# Designing a minibinder against an HNH nuclease domain protein

The target, an HNH nuclease domain-containing protein from Bacillaceae: MSWFKIDGFKNRLTYFDEDTVVIEVITRDKEHCYNIMIDKHNLPKIVEAGSSVHIMNIAGKYPYAYLVFRNGNGEKILLHRFIINCPKDKVVDHFDFDTLNNRENNLKVCTFGDNSHKKRLTGVGGSKFTIANEKRTQKSGW

The starting binder, 64 residues long: MIFSEETLKKFPPEQREILRKVLKYAKKKEFDKAIEVGVKLIEKNEPSYQDAADYFLMILLEFQ

Predicted complex (target, then binder):
Amino acid sequence: MSWFKIDGFKNRLTYFDEDTVVIEVITRDKEHCYNIMIDKHNLPKIVEAGSSVHIMNIAGKYPYAYLVFRNGNGEKILLHRFIINCPKDKVVDHFDFDTLNNRENNLKVCTFGDNSHKKRLTGVGGSKFTIANEKRTQKSGW
Amino acid sequence: MIFSEETLKKFPPEQREILRKVLKYAKKKEFDKAIEVGVKLIEKNEPSYQDAADYFLMILLEFQ
């Protein structure tokens, strides 16, 4: 796995496969590493709009990625909402409950109160939230 | 702001009350309390809670 950087974007990147890019997020305390999956075709708009991707980890169990915009005002958006270009009156959910999997086939948009797409919750994949402590944070002091 | 009472009223009463408390604590930067009250919206793992769960995340992100 070969990591690369893009000027003006803080995170390391790698190709996971022909259609998937991984964004590396290392926490401020440098004790956790998260690997966030996105479709390769979304990478240009992400690095054009944002300076960095970060993790908001809810209750130590539910990590969510967010993008920090380049505008210097500290503006932020949940990464999945940015990818889908979700209007503020709509919501996005992860199909497999892997909140680090932000490929579009794992994201859905609904209007508040729309229940038509919810029946798949019982088929959740097995490794959600499983990669918070990856070994790459152990290299030569980062 | 998008976290208006008009928007909150679109949620069922139980979820609305949870989100009101989340918003109160988040505005005061008491994120541990906001998470304690709101995390059930994620943990419920039911279709009817998905909208409220995403809104909870939006509140936390806005005020952190």
């Amino acid at each position: 796995m070969s990591w690369f950087k893009i000027d003006g974007f803080k995170n390391r990147l790698t190709y996971f496969d022909e259609d998937t890019v991984v964004i590396e997020v290392i926490t401020r305390d440098k004790e956790h590493c998260y690997n966030i999956m996105i479709d390769k075709h979304n990478l240009p708009k992400i690095v054009e709009a944002g300076s960095s991707v970060h993790i908001m980890n809810i209750a130590g169990k539910y990590p969510y990625a967010y993008l920090v915009f380049r505008n210097g005002n500290g503006e932020k958006i949940l990464l999945h909402r940015f990818i889908i270009n979700c209007p503020k009156d709509k919501v996005v959910d992860h199909f497999d409950f892997d909140t680090l999997n932000n490929r579009e086939n794992n994201l859905k948009v609904c209007t508040f109160g729309d229940n038509s797409h919810k029946k798949r919750l019982t088929g959740v994949g097995g490794s959600k939230f499983t990669i918070a402590n990856e070994k790459r944070t152990q290299k030569s002091g980062w | 702001m998008i976290f208006s009472e008009e928007t909150l009223k679109k949620f069922p009463p139980e979820q609305r009350e949870i989100l009101r408390k989340v918003l109160k604590y988040a505005k005061k930067k008491e994120f541990d309390k906001a998470i304690e009250v709101g995390v059930k919206l994620i943990e419920k793992n039911e279709p009817s809670y998905q909208d409220a769960a995403d809104y909870f995340l939006m509140i936390l992100l806005e005020f952190q």

The target's site has a largely hydrophobic patch, including Met56, Ile58, Tyr62, Tyr64 and Leu78, and a more polar region around His80, Arg81 and Asp93. The binder meets them mainly with helices 3 and 4.

Every structure and outcome here is computed, with nothing measured in a lab. Each trial mutates the best design so far, called the baseline, and its mutations carry forward only if it comes out ahead.

## Trial 1

Where does the binder stand against the baseline with isoleucine 42 to glutamate and leucine 57 to glutamate?

Prediction: Far behind. Both original residues touch the target's Ile58 and Tyr64, Ile42 from helix 3 and Leu57 from helix 4. The variant cannot be placed reliably, probably because burying two negative charges on this patch is costly.

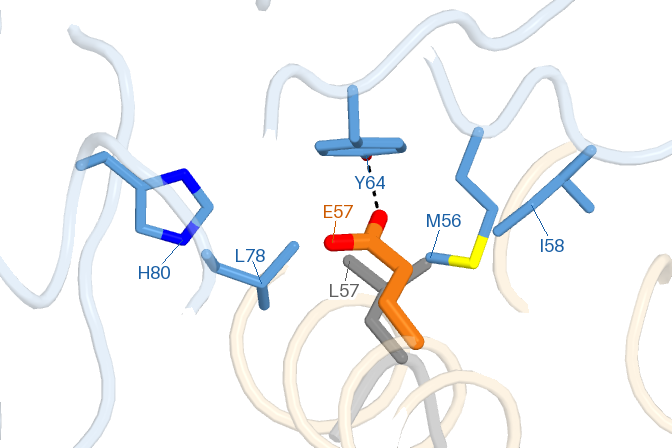
Leucine 57 to glutamate, with the old side chain gray, the new one orange, and target residues including Ile58, Tyr64 and Leu78 blue. In every panel, a dashed line is a polar contact in that particular model; only those that persist from model to model count as bonds in the text.

## Trial 2

Should we expect isoleucine 42 to glutamine with aspartate 54 to tryptophan to boost binding?

Prediction: No, expect a steep decline. No dependable binding pose emerges. Asp54, on helix 4, hydrogen-bonds to the target's His80 and forms a salt bridge with its Arg81. Tryptophan loses that charge, while glutamine makes position 42 polar; either could be responsible.

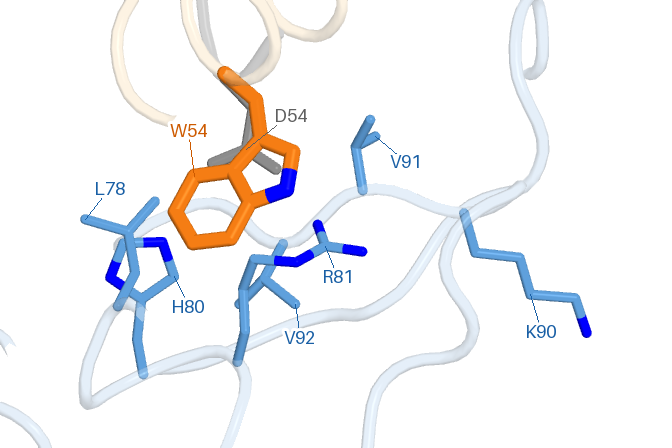
Aspartate 54 to tryptophan, laid onto the earlier pose near target His80, Arg81 and Val91.

## Trial 3

True or false: isoleucine 42 to tyrosine with proline 47 to tryptophan weakens predicted binding.

Prediction: True, by a wide margin. Pro47, on helix 4, only grazes the target's Asn115 and Lys118. Two bulky rings may be hard to accommodate, but the variant's placement is too uncertain to tell.

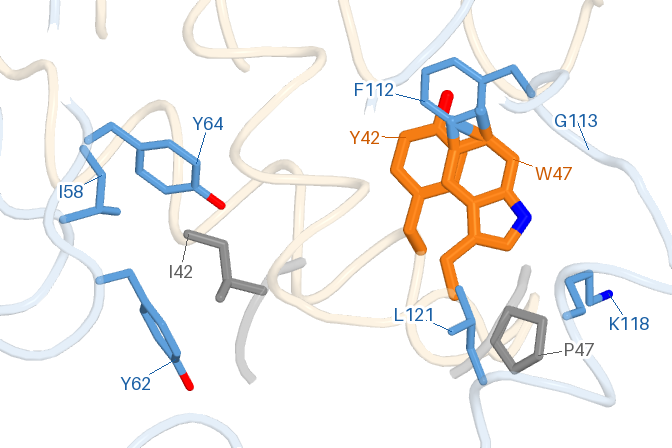
Proline 47 to tryptophan and isoleucine 42 to tyrosine, with target Ile58, Tyr62, Tyr64 and Lys118.

## Trial 4

Where do aspartate 54 to valine and leucine 61 to tryptophan leave the design?

Prediction: Far behind the baseline, with no trustworthy pose. Valine cannot supply Asp54's polar bonds. Leu61, on helix 4, nestles among the target's Met56, Tyr66, Lys76, Ile77 and Leu78, where tryptophan may be too large. The two effects cannot be separated.

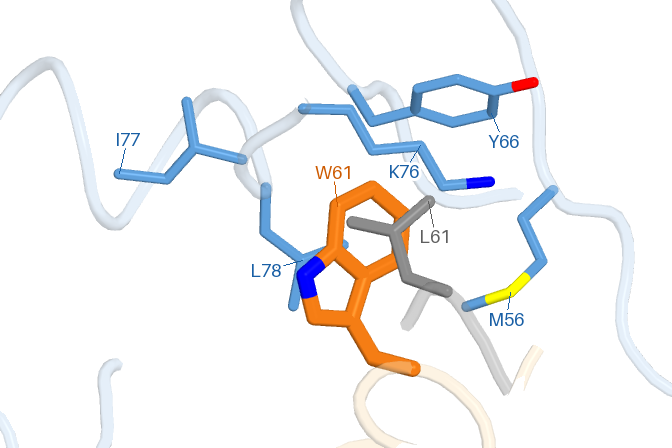
Leucine 61 to tryptophan, among target Met56, Tyr66 and Leu78.

## Trial 5

Is binding likely to improve with isoleucine 42 to leucine and methionine 58 to glutamate?

Prediction: No, expect a decline. Leu42 keeps isoleucine's partners. On helix 4, Met58 rests against the target's Arg81, and Glu58 adds a salt bridge there while touching target Leu78. Binder Ile2 loses target Lys88. The new bridge may not repay the cost of stripping water from glutamate, though neither mutation is isolated.

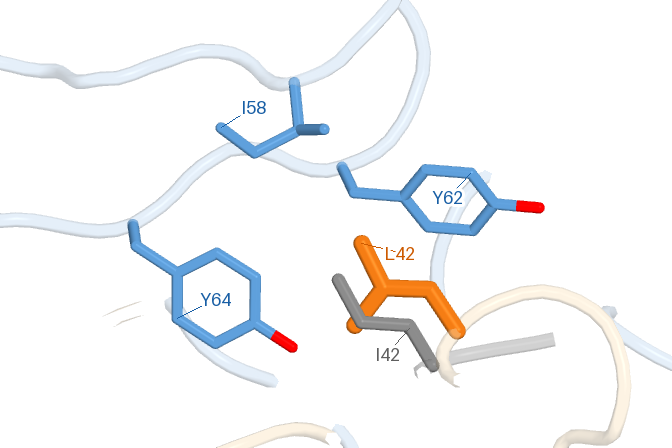
Isoleucine 42 to leucine, beside target Ile58, Tyr62 and Tyr64.

## Trial 6

True or false: leucine 61 to glutamine gives looser predicted binding than the baseline.

Prediction: True, it binds less tightly. Gln61 keeps the target's Ile77 and hydrogen-bonds to its Leu78 backbone, but gives up packing against its Met56, Tyr66 and Lys76. A polar bond seems a poor trade for that hydrophobic coverage.

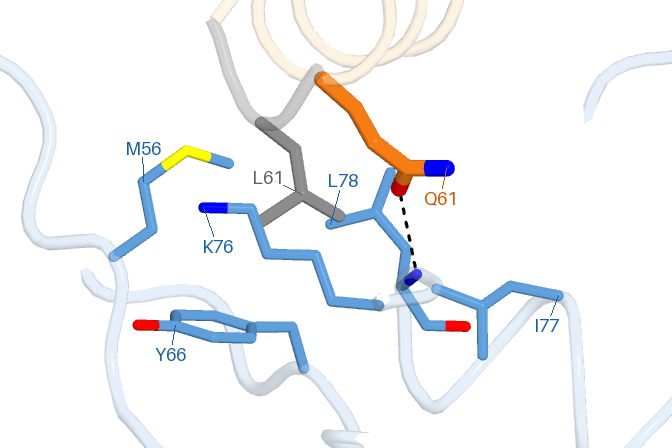
Leucine 61 to glutamine, with target Met56, Tyr66, Ile77 and Leu78.

## Trial 7

How does isoleucine 42 to leucine with aspartate 51 to arginine compare with the baseline?

Prediction: Ahead, so both mutations carry forward. Leu42 again keeps the same partners. On helix 4, Asp51 touches the target's Val91 and Phe112; Arg51 instead lies along its Val91 and Cys110, forms a salt bridge with its Asp93 and hydrogen-bonds to its Asp114 backbone. A long, positive side chain plausibly suits this acidic spot, although the gain belongs to the pair.

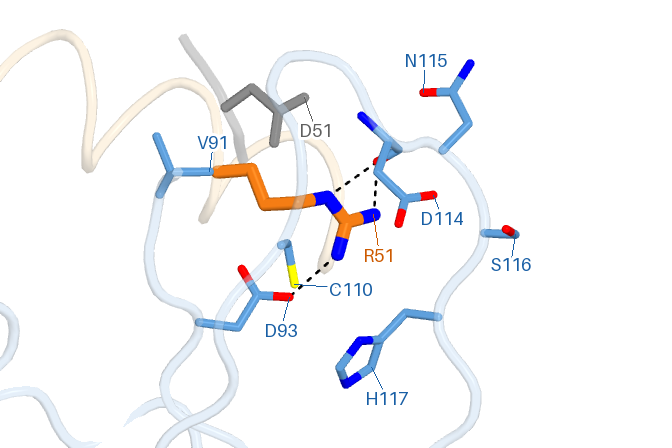
Aspartate 51 to arginine, near target Val91, Asp93, Cys110 and Asp114.

## Trial 8

Should we expect a boost from asparagine 45 to aspartate with alanine 53 to lysine?

Prediction: No, binding should weaken. The binder's loop residue Asn45 leans on target Phe97, which aspartate hardly reaches. Position 53, on helix 4, has no lasting target contact either way. Binder Arg51 also loses its salt bridge to target Asp93.

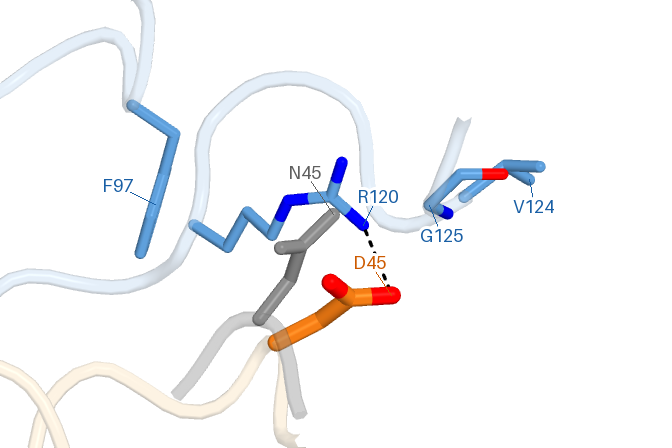
Asparagine 45 to aspartate, with target Phe97 and Arg120.

## Trial 9

True or false: alanine 53 to lysine alone lowers predicted affinity.

Prediction: True, even with Asn45 intact. Lys53 finds no steady partner, yet binder Gln50 loses its hydrogen bond to the target's His94 backbone, and Arg51 again loses its bridge to target Asp93. The harm appears indirect, perhaps passed along helix 4.

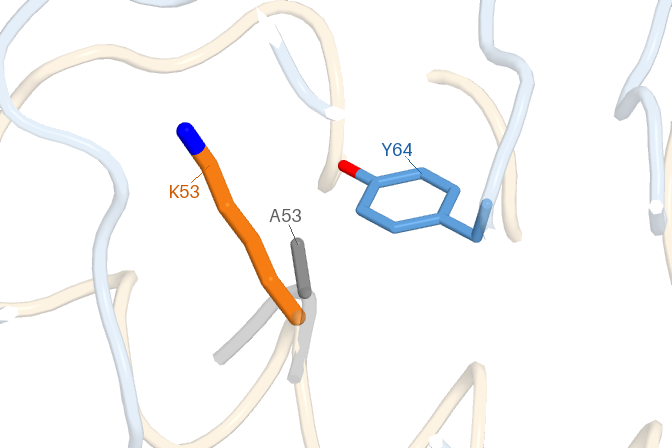
Alanine 53 to lysine, with target Tyr64.

## Trial 10

Where does leucine 42 to methionine stand relative to the baseline?

Prediction: Ahead, and Met42 joins the baseline. It touches the same target residues, Ile58, Tyr62 and Tyr64, while binder Val39 gains the target's Ile58 and Ala59. Flexible, unbranched methionine may let helix 3 settle better against the patch.

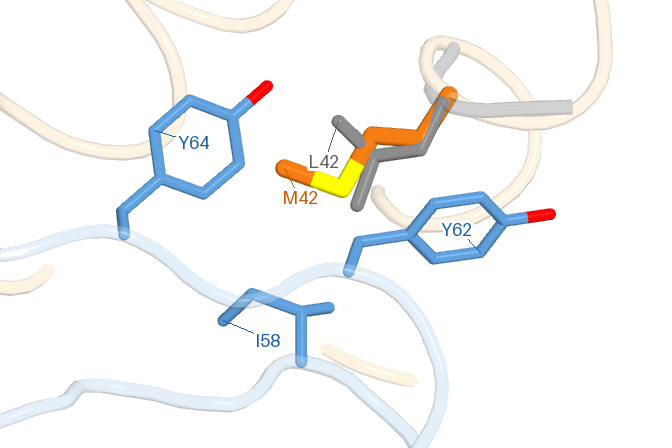
Leucine 42 to methionine, beside target Ile58, Tyr62 and Tyr64.

## Trial 11

Would you expect tighter binding from lysine 10 to leucine with arginine 51 to tyrosine?

Prediction: No, expect a large drop. Position 10, on helix 1, touches target Phe112 either way. In this baseline Arg51 forms salt bridges with both Asp93 and Asp114 of the target, and hydrogen bonds to its backbone. Tyr51 loses all of these, the likelier cause, though it is not tested alone.

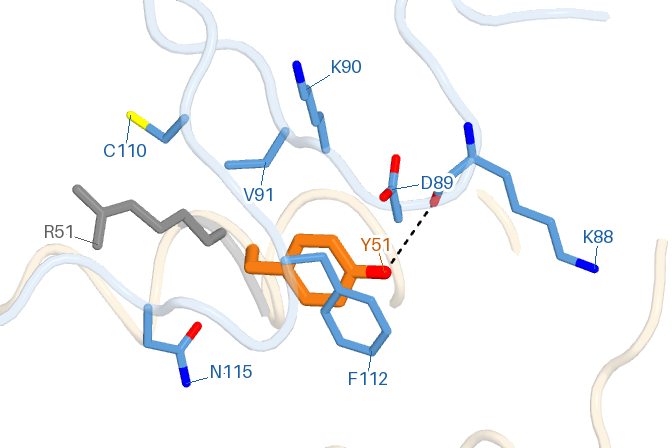
Arginine 51 to tyrosine, near target Val91, Cys110 and Phe112.

## Trial 12

True or false: with Met42 in place, alanine 53 to lysine weakens predicted binding.

Prediction: True, and greatly. Both alanine and lysine merely brush target Tyr64. However, binder Val39 and Met42 both lose target Ile58, suggesting again that lysine disturbs how other residues sit.

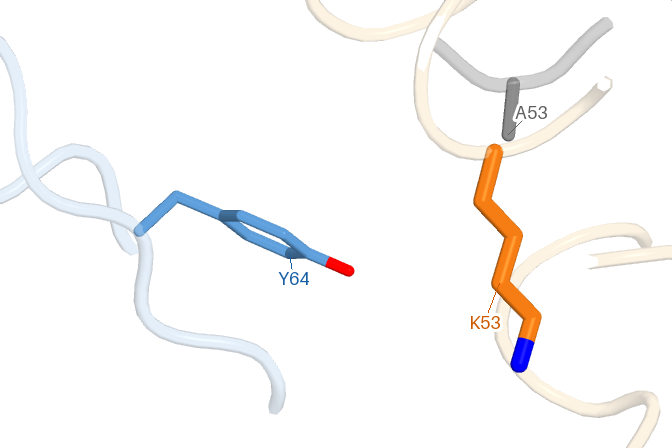
Alanine 53 to lysine, shown near target Tyr64.

## Trial 13

Where does methionine 42 to glycine leave the design?

Prediction: Far behind the baseline. Packing against the target's Ile58, Tyr62 and Tyr64 dwindles to a faint touch on Tyr62. Removing the side chain probably leaves a gap, and glycine may also destabilize helix 3.

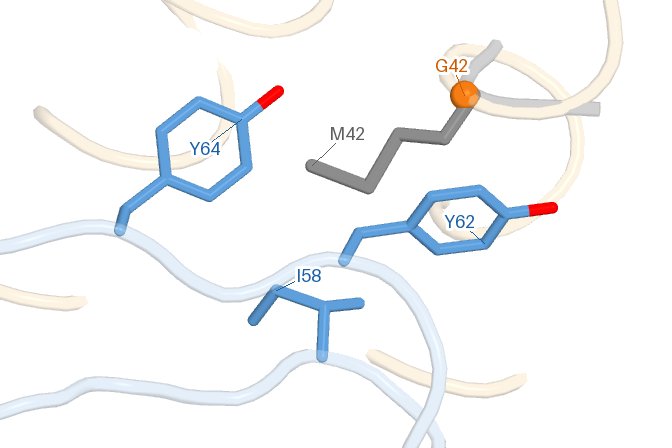
Methionine 42 to glycine, with target Ile58, Tyr62 and Tyr64.

## Trial 14

Should we expect phenylalanine 11 to threonine to strengthen binding?

Prediction: No, expect a sharp fall. From a binder loop, Phe11 covers the target's Phe112 and Gly113; threonine reaches only Phe112. Binder Ser48 also loses its hydrogen bond to target Asn115. The large ring may help hold this target loop against the binder.

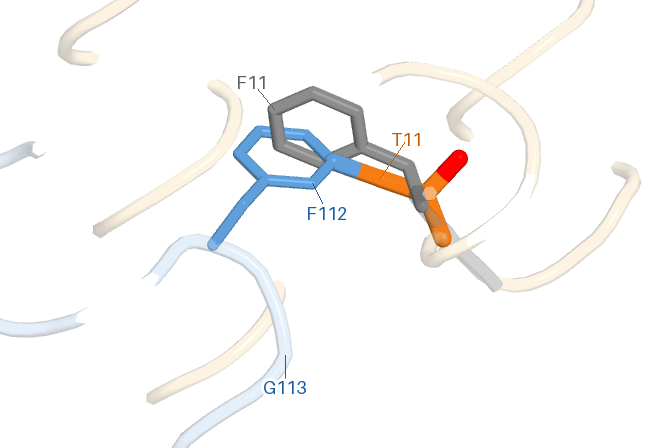
Phenylalanine 11 to threonine, beside target Phe112 and Gly113.

## Trial 15

True or false: glutamine 50 to tyrosine with methionine 58 to glutamate loosens predicted binding.

Prediction: True, by a lot. On helix 4, Tyr50 still touches the target's Asp93 and Phe97 but lacks glutamine's hydrogen bond to its His94 backbone. Glu58 again pairs with target Arg81 in a variant that falls behind. Either mutation could be at fault.

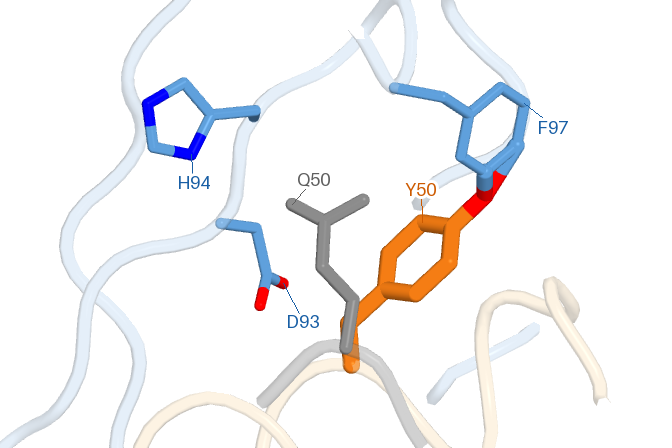
Glutamine 50 to tyrosine, with target Asp93, His94 and Phe97.

## Trial 16

How does arginine 51 to phenylalanine fare against the baseline?

Prediction: Far behind. The ring lies against the target's Val91, Cys110, Thr111, Phe112 and Asp114, but makes none of arginine's salt bridges or hydrogen bonds. This single mutation suggests that packing cannot replace those polar interactions.

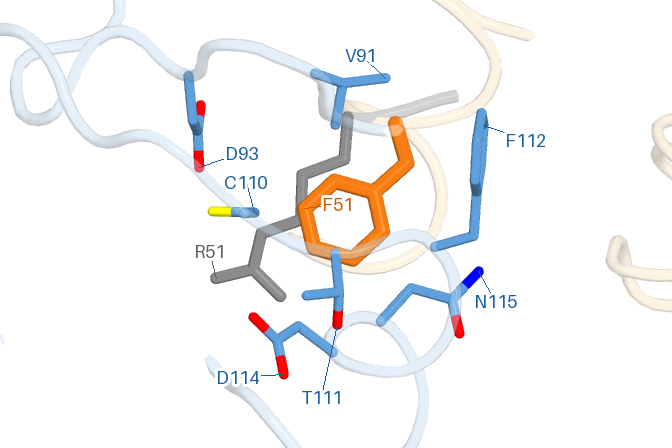
Arginine 51 to phenylalanine, among target Val91, Asp93, Phe112 and Asp114.

## Trial 17

Is a boost likely from proline 47 to serine with arginine 51 to tyrosine?

Prediction: No, expect a large decline. Ser47 gives up proline's contacts with the target's Phe97 and Lys118. Tyr51 hydrogen-bonds to the target's Thr111 backbone but forfeits the salt bridges. That fits the other aromatic replacements at 51, though serine may contribute.

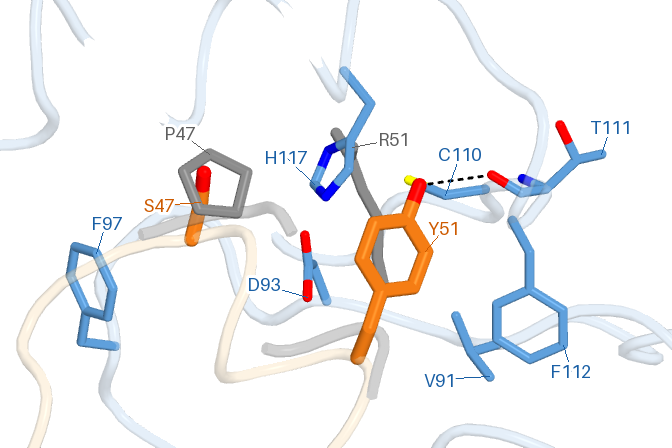
Arginine 51 to tyrosine and proline 47 to serine, with target Asp93, Phe97, Thr111 and His117.

## Trial 18

True or false: glutamate 46 to serine with leucine 61 to methionine reduces predicted affinity.

Prediction: False; it binds more tightly, and both mutations carry forward. Binder loop position 46 only skims target Phe97 either way. Met61 keeps the target's Met56, Lys76 and Ile77 but loses its Leu78, while binder Met58 gains target Phe112. These small shifts do not clearly explain the gain or assign it to either mutation.

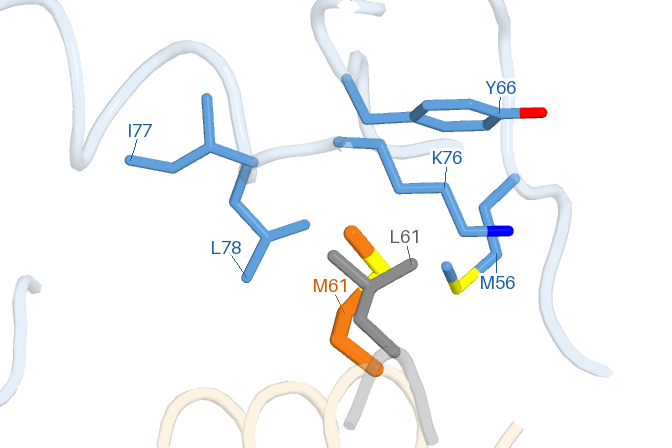
Leucine 61 to methionine, among target Met56, Lys76 and Ile77.

## Trial 19

Where does leucine 57 to glutamine stand relative to the baseline?

Prediction: Far behind. Leu57 sits among the target's Ile58, Tyr64 and Leu78. Gln57 gains a hydrogen bond to that tyrosine and touches target Met56, but loses Leu78. Burying an amide in this patch probably costs more than the bond returns.

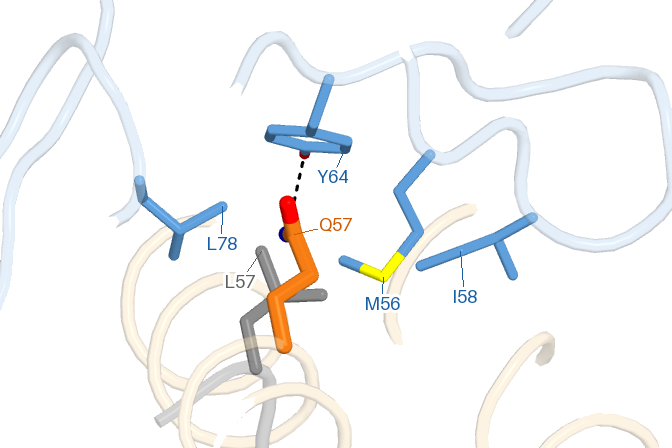
Leucine 57 to glutamine, with target Met56, Ile58, Tyr64 and Leu78.

## What does this target want from a binder?

The best design overall: MIFSEETLKKFPPEQREILRKVLKYAKKKEFDKAIEVGVKLMEKNSPSYQRAADYFLMILMEFQ

It carries isoleucine 42 to methionine (by way of leucine), glutamate 46 to serine, aspartate 51 to arginine and leucine 61 to methionine. It is predicted to bind far better than the start, with a confidently modelled interface.

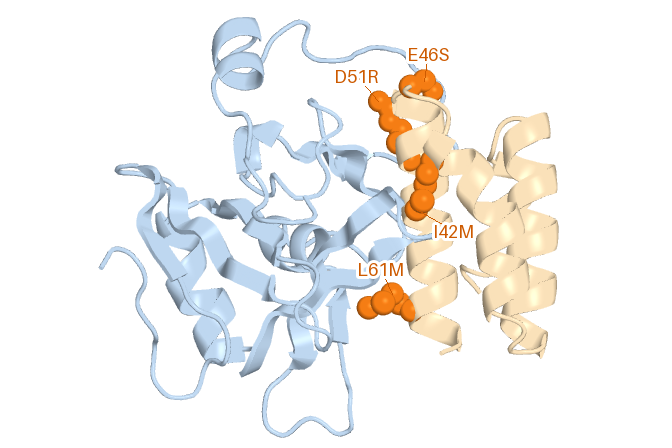
The final complex, with the target pale blue, the binder pale orange and side chains that differ from the start as orange spheres.

On the target's hydrophobic patch, the predictions favor sizeable nonpolar binder residues: methionine at 42, leucine at 57, and methionine or leucine at 61. Glycine at 42 is disfavored, as is glutamine at 57 or 61, despite its new hydrogen bonds.

In the polar region, they favor binder Arg51 facing the target's Asp93 and Asp114, and disfavor aromatic rings in its place. They also support keeping Gln50 for the target's His94 backbone and Asp54 for its His80 and Arg81, although these two are changed only alongside other mutations. Over the target's Phe112 and Gly113, they prefer the ring of binder Phe11 to threonine.

The predictions argue against lysine at binder position 53, even though it scarcely meets the target, and more tentatively against glutamate at 58. Across the site, they favor keeping hydrophobic packing intact and placing charged and polar groups where the target is itself polar.